The binder, an antibody Fv, covered a mostly helical surface of the chaperone modulator CbpM from Algoriphagus, where glutamates and an arginine lie among aliphatic and aromatic side chains. All structures and binding changes were computed, and none was measured in the laboratory.

Target sequence: MEEQKLILVETVCTHYQLQFSFIEQLEEVGLISLVRENEVVFISEEKVSDLEKVLRLHEELNVNLEGIDIILNLLNKVGSLQSELDEAKKKLQWYSGEL

Starting Fv, numbered sequentially along each chain: VH: QVQLVQSGAELKKPGASVKLSCKASGYIFIPYYISWVKQATGQGLEWIGEITPLKGTTYYNEKFKGRATLTADKSTSTAYMELRSLRSEDSAVYFCARLLFYGNDVIWGTGTTVTVSS VL: DIQMTQSPSSLSASVGDRVTITCKASDHIYSLLAWYQQKPGQAPRLLISGASTLQTGVPSRFSGSGTGKDYTLTISSLQPEDFATYYCQQVLGRLRTFGGGTKVEIK

Modelled complex:
């Protein structure tokens, strides 16, 4: 297994012009997970795109953090259903003799 | 259907200003970023900046900071890009684009050609 | 600002060829990279986001890979409609930078 790549939260805050207190707020409500090593705080690289979605919803749509959690969970469910649909379509094509 | 319709071609002299429009339809305008991109003839894409219409927050490429101004009119669902102190190298096609989340639901406008000549 | 160096600037290829285009960032961009396709006289079209996520309606012959500073767009079997110019774009934070573009031409 490949190790999950980490990015300094300080770097993320610089690039997105954020206060660290906002990142702590997101962790507190469970929207992101932070990794702490030797007094240094990290976020998983793959979770930065989720942070971008949080920022869009919070900044652009004035959605509170509780609402954002609901939206992100619904988006995950939609993604899962789309994957299941794609698998079903592939099986249907196989039975139709088209590959 | 979602559309971004941009204003018509502009012919300007050096030192003038131009204000380009990008009218959105077929969606709720306010929550989406509007990004602006320049493409000179035979050249690549260059990001100018973006605006968040709900709050009016803007971000600019440093190259254009001080000369470009992005605005949005929520009541008409129209974004604007004003470019001042025009030079011949500002001759280009200017695109607007609509974004919801980075890397998702990107819709491009039709482009506006600006020609700067003496 | 993060600079994007895209190579090659142009290439010639035949239908059915495997085509590889690369982008190098001047600093780590953590897979926050998009690939666009543009045909003459048209607006760009988003192909790939997050370095590797294929957009809806984009054929599976397109794929993206890379980490850190080095990213690659691959077309596994070039089709007639794929002759176009391709751009990468870094999207870390609030600023955006395009690569210089790669023109894919008919051999």
């Amino acid at each position: 297994m490949e190790e999950q790549k980490l990015i300094l939260v300080e770097t993320v805050c610089t690039h997105y012009q954020l206060q660290f207190s906002f990142i702590e707020q997101l962790e507190e409500v469970g929207l992101i997970s932070l990794v702490r090593e030797n007094e240094v705080v990290f976020i998983s690289e793959e979770k930065v795109s989720d942070l971008e979605k949080v920022l869009r919803l919070h900044e652009e749509l004035n959605v509170n953090l509780e609402g954002i959690d609901i939206i992100l969970n619904l988006l995950n469910k939609v993604g899962s259903l789309q994957s299941e649909l794609d698998e079903a379509k592939k099986k249907l094509q196989w039975y139709s003799g088209e590959l | 259907q979602v559309q971004l319709v941009q204003s018509g071609a502009e012919l300007k002299k050096p030192g003038a200003s131009v204000k380009l429009s990008c009218k959105a339809s077929g969606y709720i305008f306010i929550p989406y970023y509007i990004s602006w991109v320049k493409q000179a003839t035979g050249q690549g894409l260059e990001w100018i900046g973006e605006i968040t219409p709900l709050k009016g927050t803007t971000y600019y490429n440093e190259k254009f900071k001080g000369r470009a101004t992005l605005t949005a009119d929520k009541s008409t669902s129209t974004a604007y890009m004003e470019l001042r102190s025009l030079r011949s190298e500002d001759s280009a096609v200017y695109f607007c684009a609509r974004l919801l989340f980075y890397g998702n639901d990107v819709i491009w406008g039709t482009g506006t050609t600006v020609t700067v000549s003496s | 600002d993060i600079q994007m160096t895209q190579s090659p600037s142009s290439l010639s290829a035949s239908v059915g060829d495997r085509v590889t285009i690369t982008c190098k960032a001047s600093d780590h961009i953590y897979s926050l990279l998009a690939w666009y396709q543009q045909k003459p006289g048209q607006a760009p079209r988003l192909l790939i986001s997050g370095a590797s996520t294929l957009q809806t309606g984009v054929p599976s012959r397109f794929s993206g890979s890379g980490t850190g500073k080095d990213y690659t767009l691959t077309i596994s079997s070039l089709q007639p409609e794929d002759f176009a110019t391709y751009y990468c774009q870094q999207v870390l934070g609030r600023l955006r930078t395009f690569g210089g573009g790669t023109k894919v031409e008919i051999k």

In the starting model, the heavy chain gathered around target Arg56, Glu60 and Leu61, while the light chain reached target Lys5, Ile7, His15 and Glu45. Each mutant was compared with its parent sequence, the best design at that point.

In the mutant combining heavy-chain T52S with light-chain L92I and R96F, predicted recognition of the target was poorer. Heavy-chain Thr52 had hydrogen-bonded to target Glu60, light-chain Leu92 had rested against target His15, and light-chain Arg96 had grazed target Glu52. The mutant could not be placed reliably, so the loss was not traced to any one mutation.

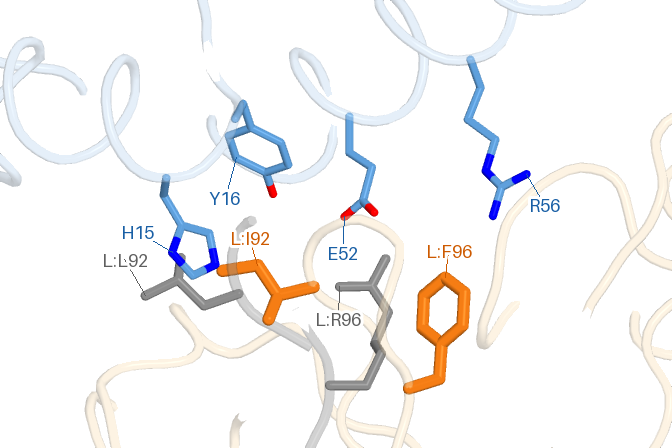
Light-chain L92I and R96F near target His15, Tyr16, Glu52 and Arg56, with old side chains in gray, new ones in orange and target residues in blue. Dashes in these pictures mark polar contacts in a single prediction; only those that persist from model to model count as bonds in the text.

Light-chain Y30F with G93I was flagged for a predicted loss of affinity. Tyr30 had lain against target Ile7 and Glu45, and Gly93 had brushed target His15 and Tyr16. No dependable pose emerged. Removing the hydroxyl may have mattered, or the branched isoleucine may have strained a loop suited to glycine.

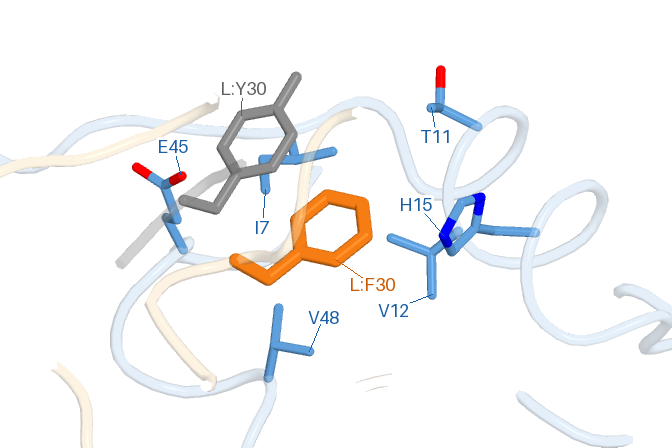
Light-chain Y30F near target Ile7, His15, Glu45 and Val48.

The heavy-chain T52Y mutant was predicted to associate far less readily than the parent sequence. Threonine had both packed against target Glu60 and hydrogen-bonded to it. Tyrosine carries its hydroxyl much farther out, on a rigid ring that probably did not fit, although the mutant's own contacts remained uncertain.

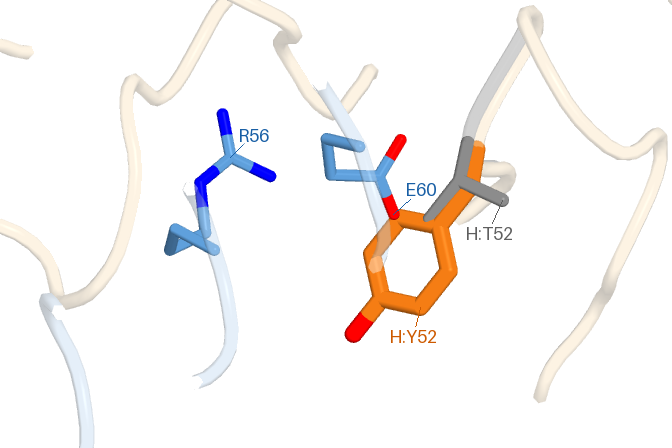
Heavy-chain T52Y laid onto the parent pose, with target Arg56 and Glu60.

Once heavy-chain Y32L and L100F and light-chain R96G were introduced, binding was expected to decrease sharply. Target Arg56 had donated a hydrogen bond to the heavy-chain Leu100 backbone and lightly touched heavy-chain Tyr32, while light-chain Arg96 had only skimmed the target. The complex became ill-defined, perhaps because these side chains had supported the binding loops.

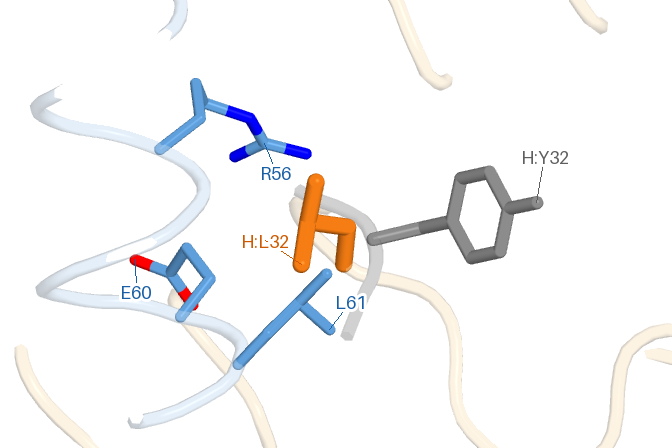
Heavy-chain Y32L laid onto the parent pose, with target Arg56, Glu60 and Leu61.

Heavy-chain P31S and L54F with light-chain L32W were modelled as binding much more loosely than the parent sequence. Heavy-chain Pro31 and Leu54 had shared a nonpolar contact with target Leu61, and light-chain Leu32 had just reached target Tyr16 and Val48. Lost proline rigidity or crowding by the aromatic rings were both plausible causes, with no reliable structure to distinguish them.

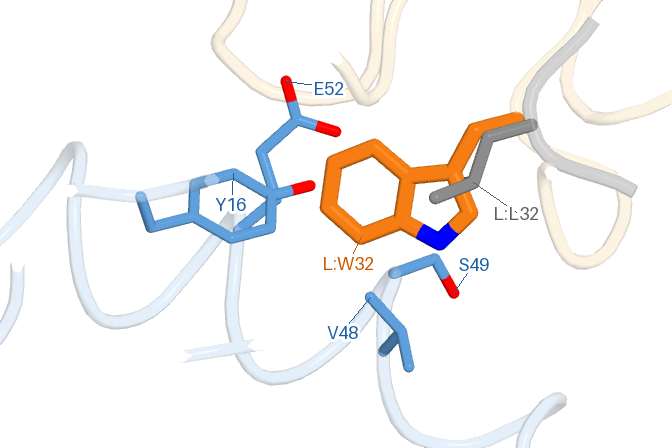
Light-chain L32W laid onto the parent pose, with target Tyr16, Val48, Ser49 and Glu52.

In the mutant carrying heavy-chain K55N and F101E and light-chain Y30L, predicted recognition was far poorer. Heavy-chain Phe101 had nestled against target Lys53, Arg56 and Leu57, and heavy-chain Lys55 had hydrogen-bonded to the target Glu59 backbone. Glutamate might seem suited to basic neighbors, but their hydrocarbon stems probably favored a ring. The uncertain pose and accompanying mutations left this an inference.

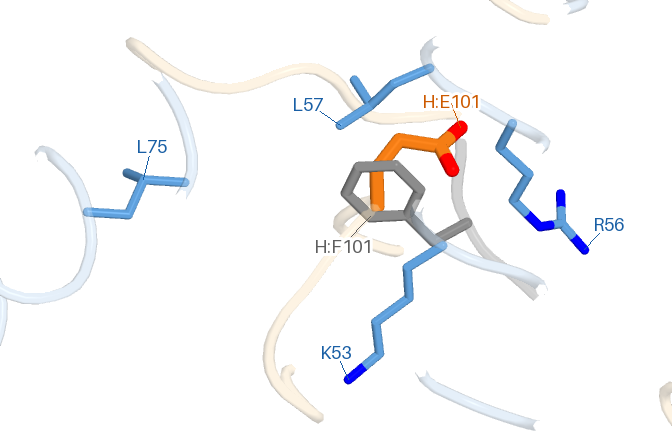
Heavy-chain F101E among target Lys53, Arg56, Leu57 and Leu75.

Light-chain L92V alone carried a predicted loss of affinity. Leucine had packed against target His15, whereas the mutant had no well-defined placement. Valine is shorter and, like the isoleucine tried earlier, branches next to the backbone, suggesting that leucine's shape mattered beyond its hydrophobicity.

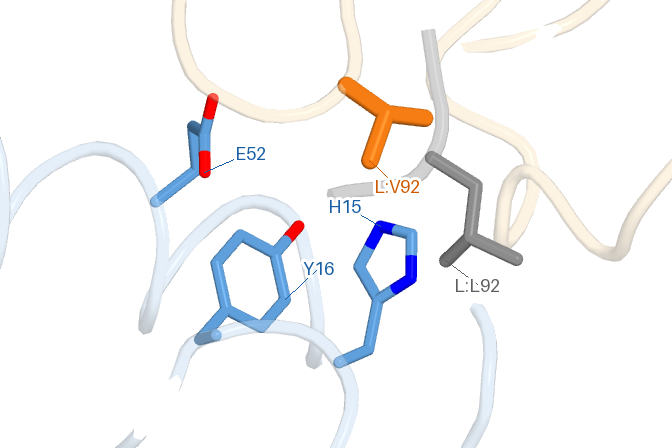
Light-chain L92V near target His15, Tyr16 and Glu52.

The heavy-chain L99G mutant was predicted to associate more readily, and it became the parent sequence. Both leucine and glycine made only marginal contact with target Arg56. The gains lay elsewhere, in hydrogen bonds between heavy-chain Thr52 and target Arg56 and between the light-chain Gly93 backbone and target Tyr16. Removing bulk may have let neighboring loops settle against the target.

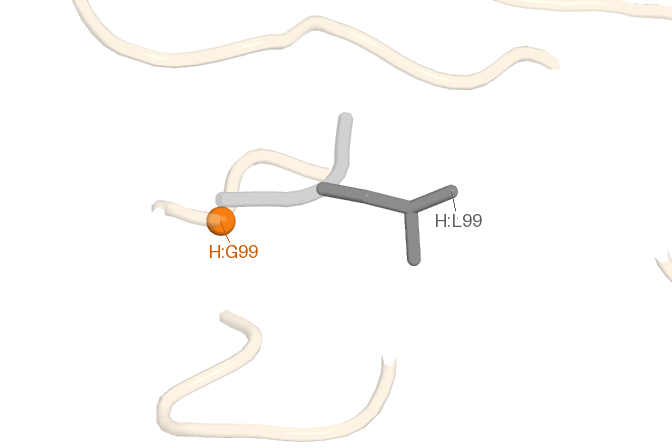
Heavy-chain L99G, with no target residue close enough to be drawn.

With heavy-chain L54K and light-chain T56G, binding was expected to decrease. Lys54 still lay against target Leu61, and light-chain position 56 had no persistent target contact in either form. Heavy-chain Glu50 gained a salt bridge to target Arg56, and heavy-chain Phe101 reached target Glu60 and Leu61. However, heavy-chain Pro31 and Thr52 lost their hydrogen bonds to target Arg56, as did heavy-chain Tyr59 to target Glu60. These losses apparently outweighed the gains.

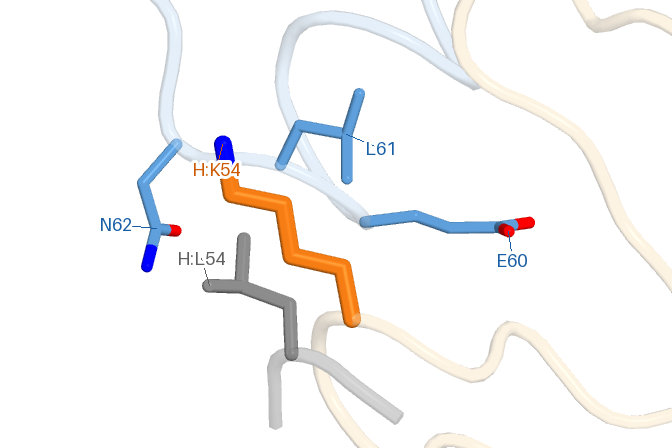
Heavy-chain L54K beside target Glu60, Leu61 and Asn62.

Heavy-chain K55R with F101N was predicted to bind far more loosely than the parent sequence. Lys55 had engaged target Glu59, Glu60 and Asn62, and Phe101 had covered target Lys53, Arg56, Leu57 and Leu75. The new contacts could not be established, but a small polar amide seemed a poor substitute for the ring.

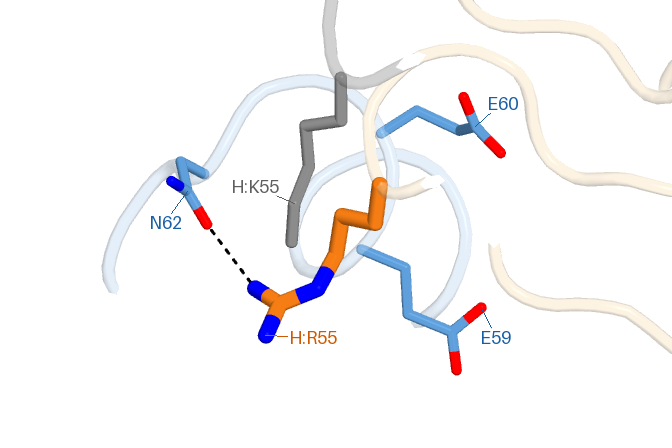
Heavy-chain K55R beside target Glu59, Glu60 and Asn62.

In the heavy-chain P31F, L54H and F101D mutant, predicted recognition was far poorer. The mutations altered the proline and leucine that had met target Leu61 and put a short carboxylate where phenylalanine had contacted target Leu57 and Leu75. No trustworthy complex resulted, consistent with disrupted nonpolar packing at either site.

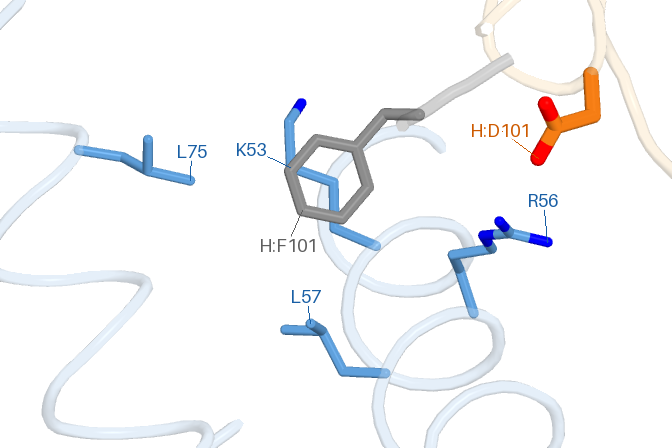
Heavy-chain F101D laid onto the parent pose, with target Lys53, Arg56, Leu57 and Leu75.

Heavy-chain G99R with light-chain L92G was flagged for a large predicted loss of affinity. The former put bulk and positive charge at a position bordering target Arg56, and the latter removed the side chain lying against target His15 and Tyr16. Either could have contributed, and the binding geometry was unresolved.

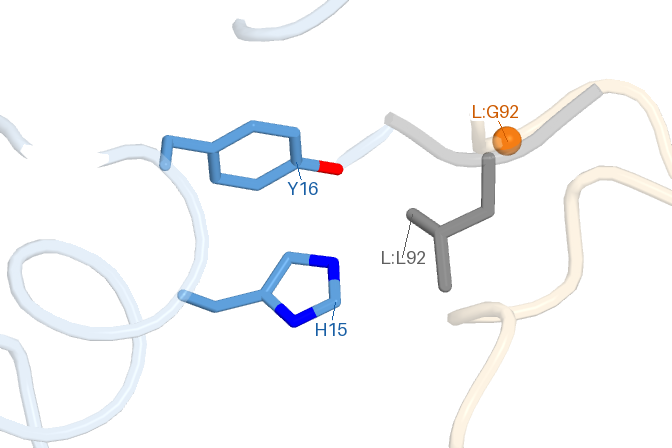
Light-chain L92G beside target His15 and Tyr16.

The light-chain Y30G and S31K mutant was predicted to associate far more readily, and both mutations were carried forward. Gly30 kept only glancing contact with target Ile7 and Glu45. Whereas Ser31 had lacked a steady partner, Lys31 packed against target Glu45 and Glu46 and formed a salt bridge with the latter. Light-chain Ile2 and Asp27 newly engaged target His15, and light-chain Thr67 hydrogen-bonded to target Glu45, although light-chain Arg94 lost its salt bridge to target Glu60. Removing the ring may have allowed a closer approach while lysine complemented the acidic patch, but neither mutation was tested alone.

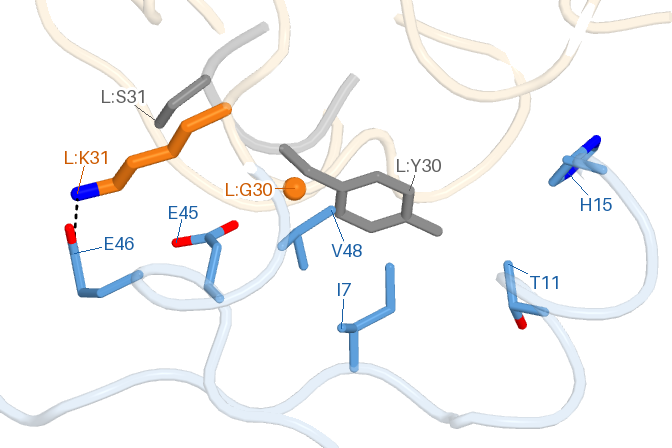
Light-chain Y30G and S31K near target Ile7, His15, Glu45 and Glu46.

Once heavy-chain T57N and light-chain L32R and V91D were added, binding was expected to increase, and this mutant became the parent sequence. Heavy-chain Asn57 preserved threonine's hydrogen bond to target Glu60, and light-chain Asp91, like valine, scarcely reached target Tyr16. Light-chain Arg32 retained contact with target Val48 and exchanged target Ser49 for Glu52, whose charge may have suited it. Light-chain Arg94 also regained its salt bridge to target Glu60, while light-chain Thr67 lost contact with target Lys5. The gain could not be assigned to one mutation.

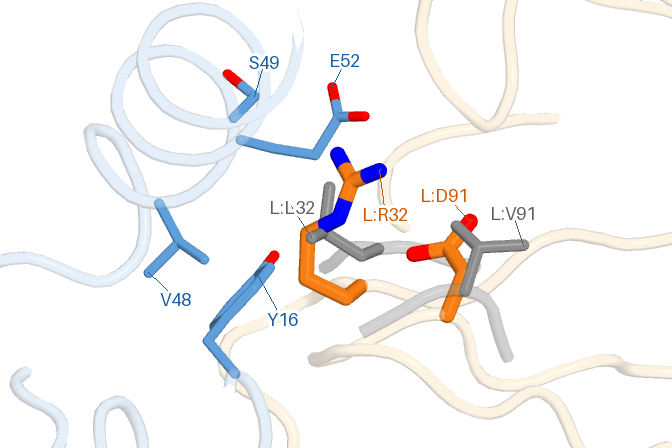
Light-chain L32R and V91D near target Tyr16, Val48, Ser49 and Glu52.

Heavy-chain L54Y and K55R with light-chain I29L gave predicted binding about level with the parent sequence, which was retained. Heavy-chain Tyr54 kept the contact with target Leu61 and extended to target Asn62. Heavy-chain Arg55 still hydrogen-bonded to the target Glu59 backbone but lost lysine's contacts with Asn62, so these changes may have cancelled. Light-chain position 29 stayed at the fringe of target Ile7.

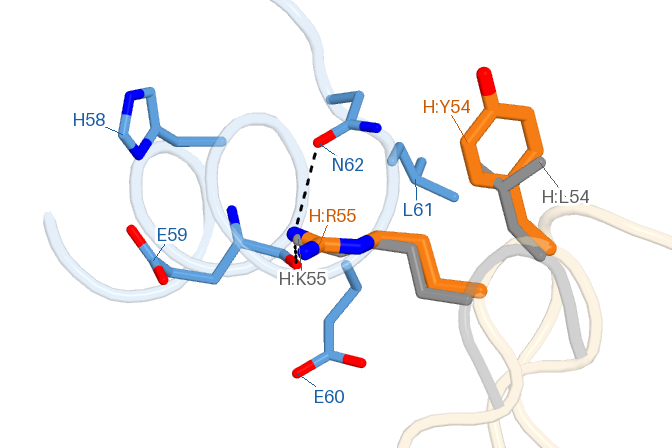
Heavy-chain K55R and L54Y beside target Glu59, Glu60, Leu61 and Asn62.

The best design carried heavy-chain T57N and L99G and light-chain Y30G, S31K, L32R and V91D. Its interface was modelled with confidence, and its predicted binding was far better than that of the starting Fv.

Final sequence: VH: QVQLVQSGAELKKPGASVKLSCKASGYIFIPYYISWVKQATGQGLEWIGEITPLKGNTYYNEKFKGRATLTADKSTSTAYMELRSLRSEDSAVYFCARGLFYGNDVIWGTGTTVTVSS VL: DIQMTQSPSSLSASVGDRVTITCKASDHIGKRLAWYQQKPGQAPRLLISGASTLQTGVPSRFSGSGTGKDYTLTISSLQPEDFATYYCQQDLGRLRTFGGGTKVEIK

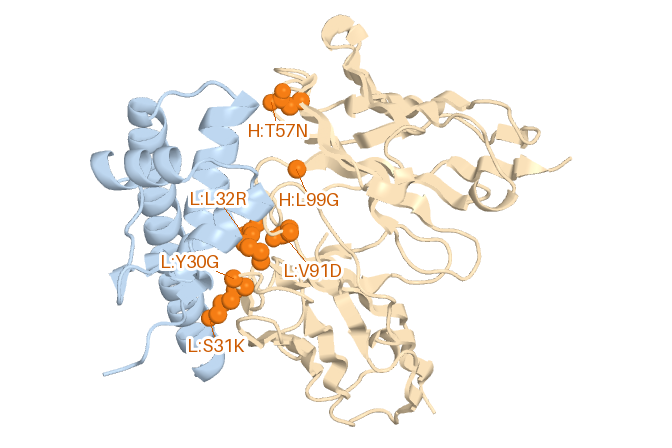
The whole final complex, with the target in pale blue, the binder in pale orange and side chains that differ from the start as orange spheres.

Overall, the predictions favored a hydrogen-bond network around target Arg56 and Glu60, supplied by heavy-chain Thr52, Asn57 and Tyr59 and the backbones of heavy-chain Pro31 and Leu100. They also favored hydrophobic packing, with heavy-chain Phe101 against target Lys53, Arg56 and Leu57, heavy-chain Pro31 and Leu54 against target Leu61, and light-chain Leu92 against target His15 and Tyr16. Glycine was preferred at heavy-chain position 99. Within combined mutations, so were glycine at light-chain position 30 and basic side chains at light-chain positions 31 and 32, facing the target's acidic stretch from Glu45 to Glu52.

Single mutations argued against a bulky ring at heavy-chain position 52 and a shorter, branched side chain at light-chain position 92. Less directly, the predictions disfavored polar or acidic replacements for heavy-chain Phe101 and lysine at heavy-chain position 54, where uncharged packing surfaces appeared to suit this target better.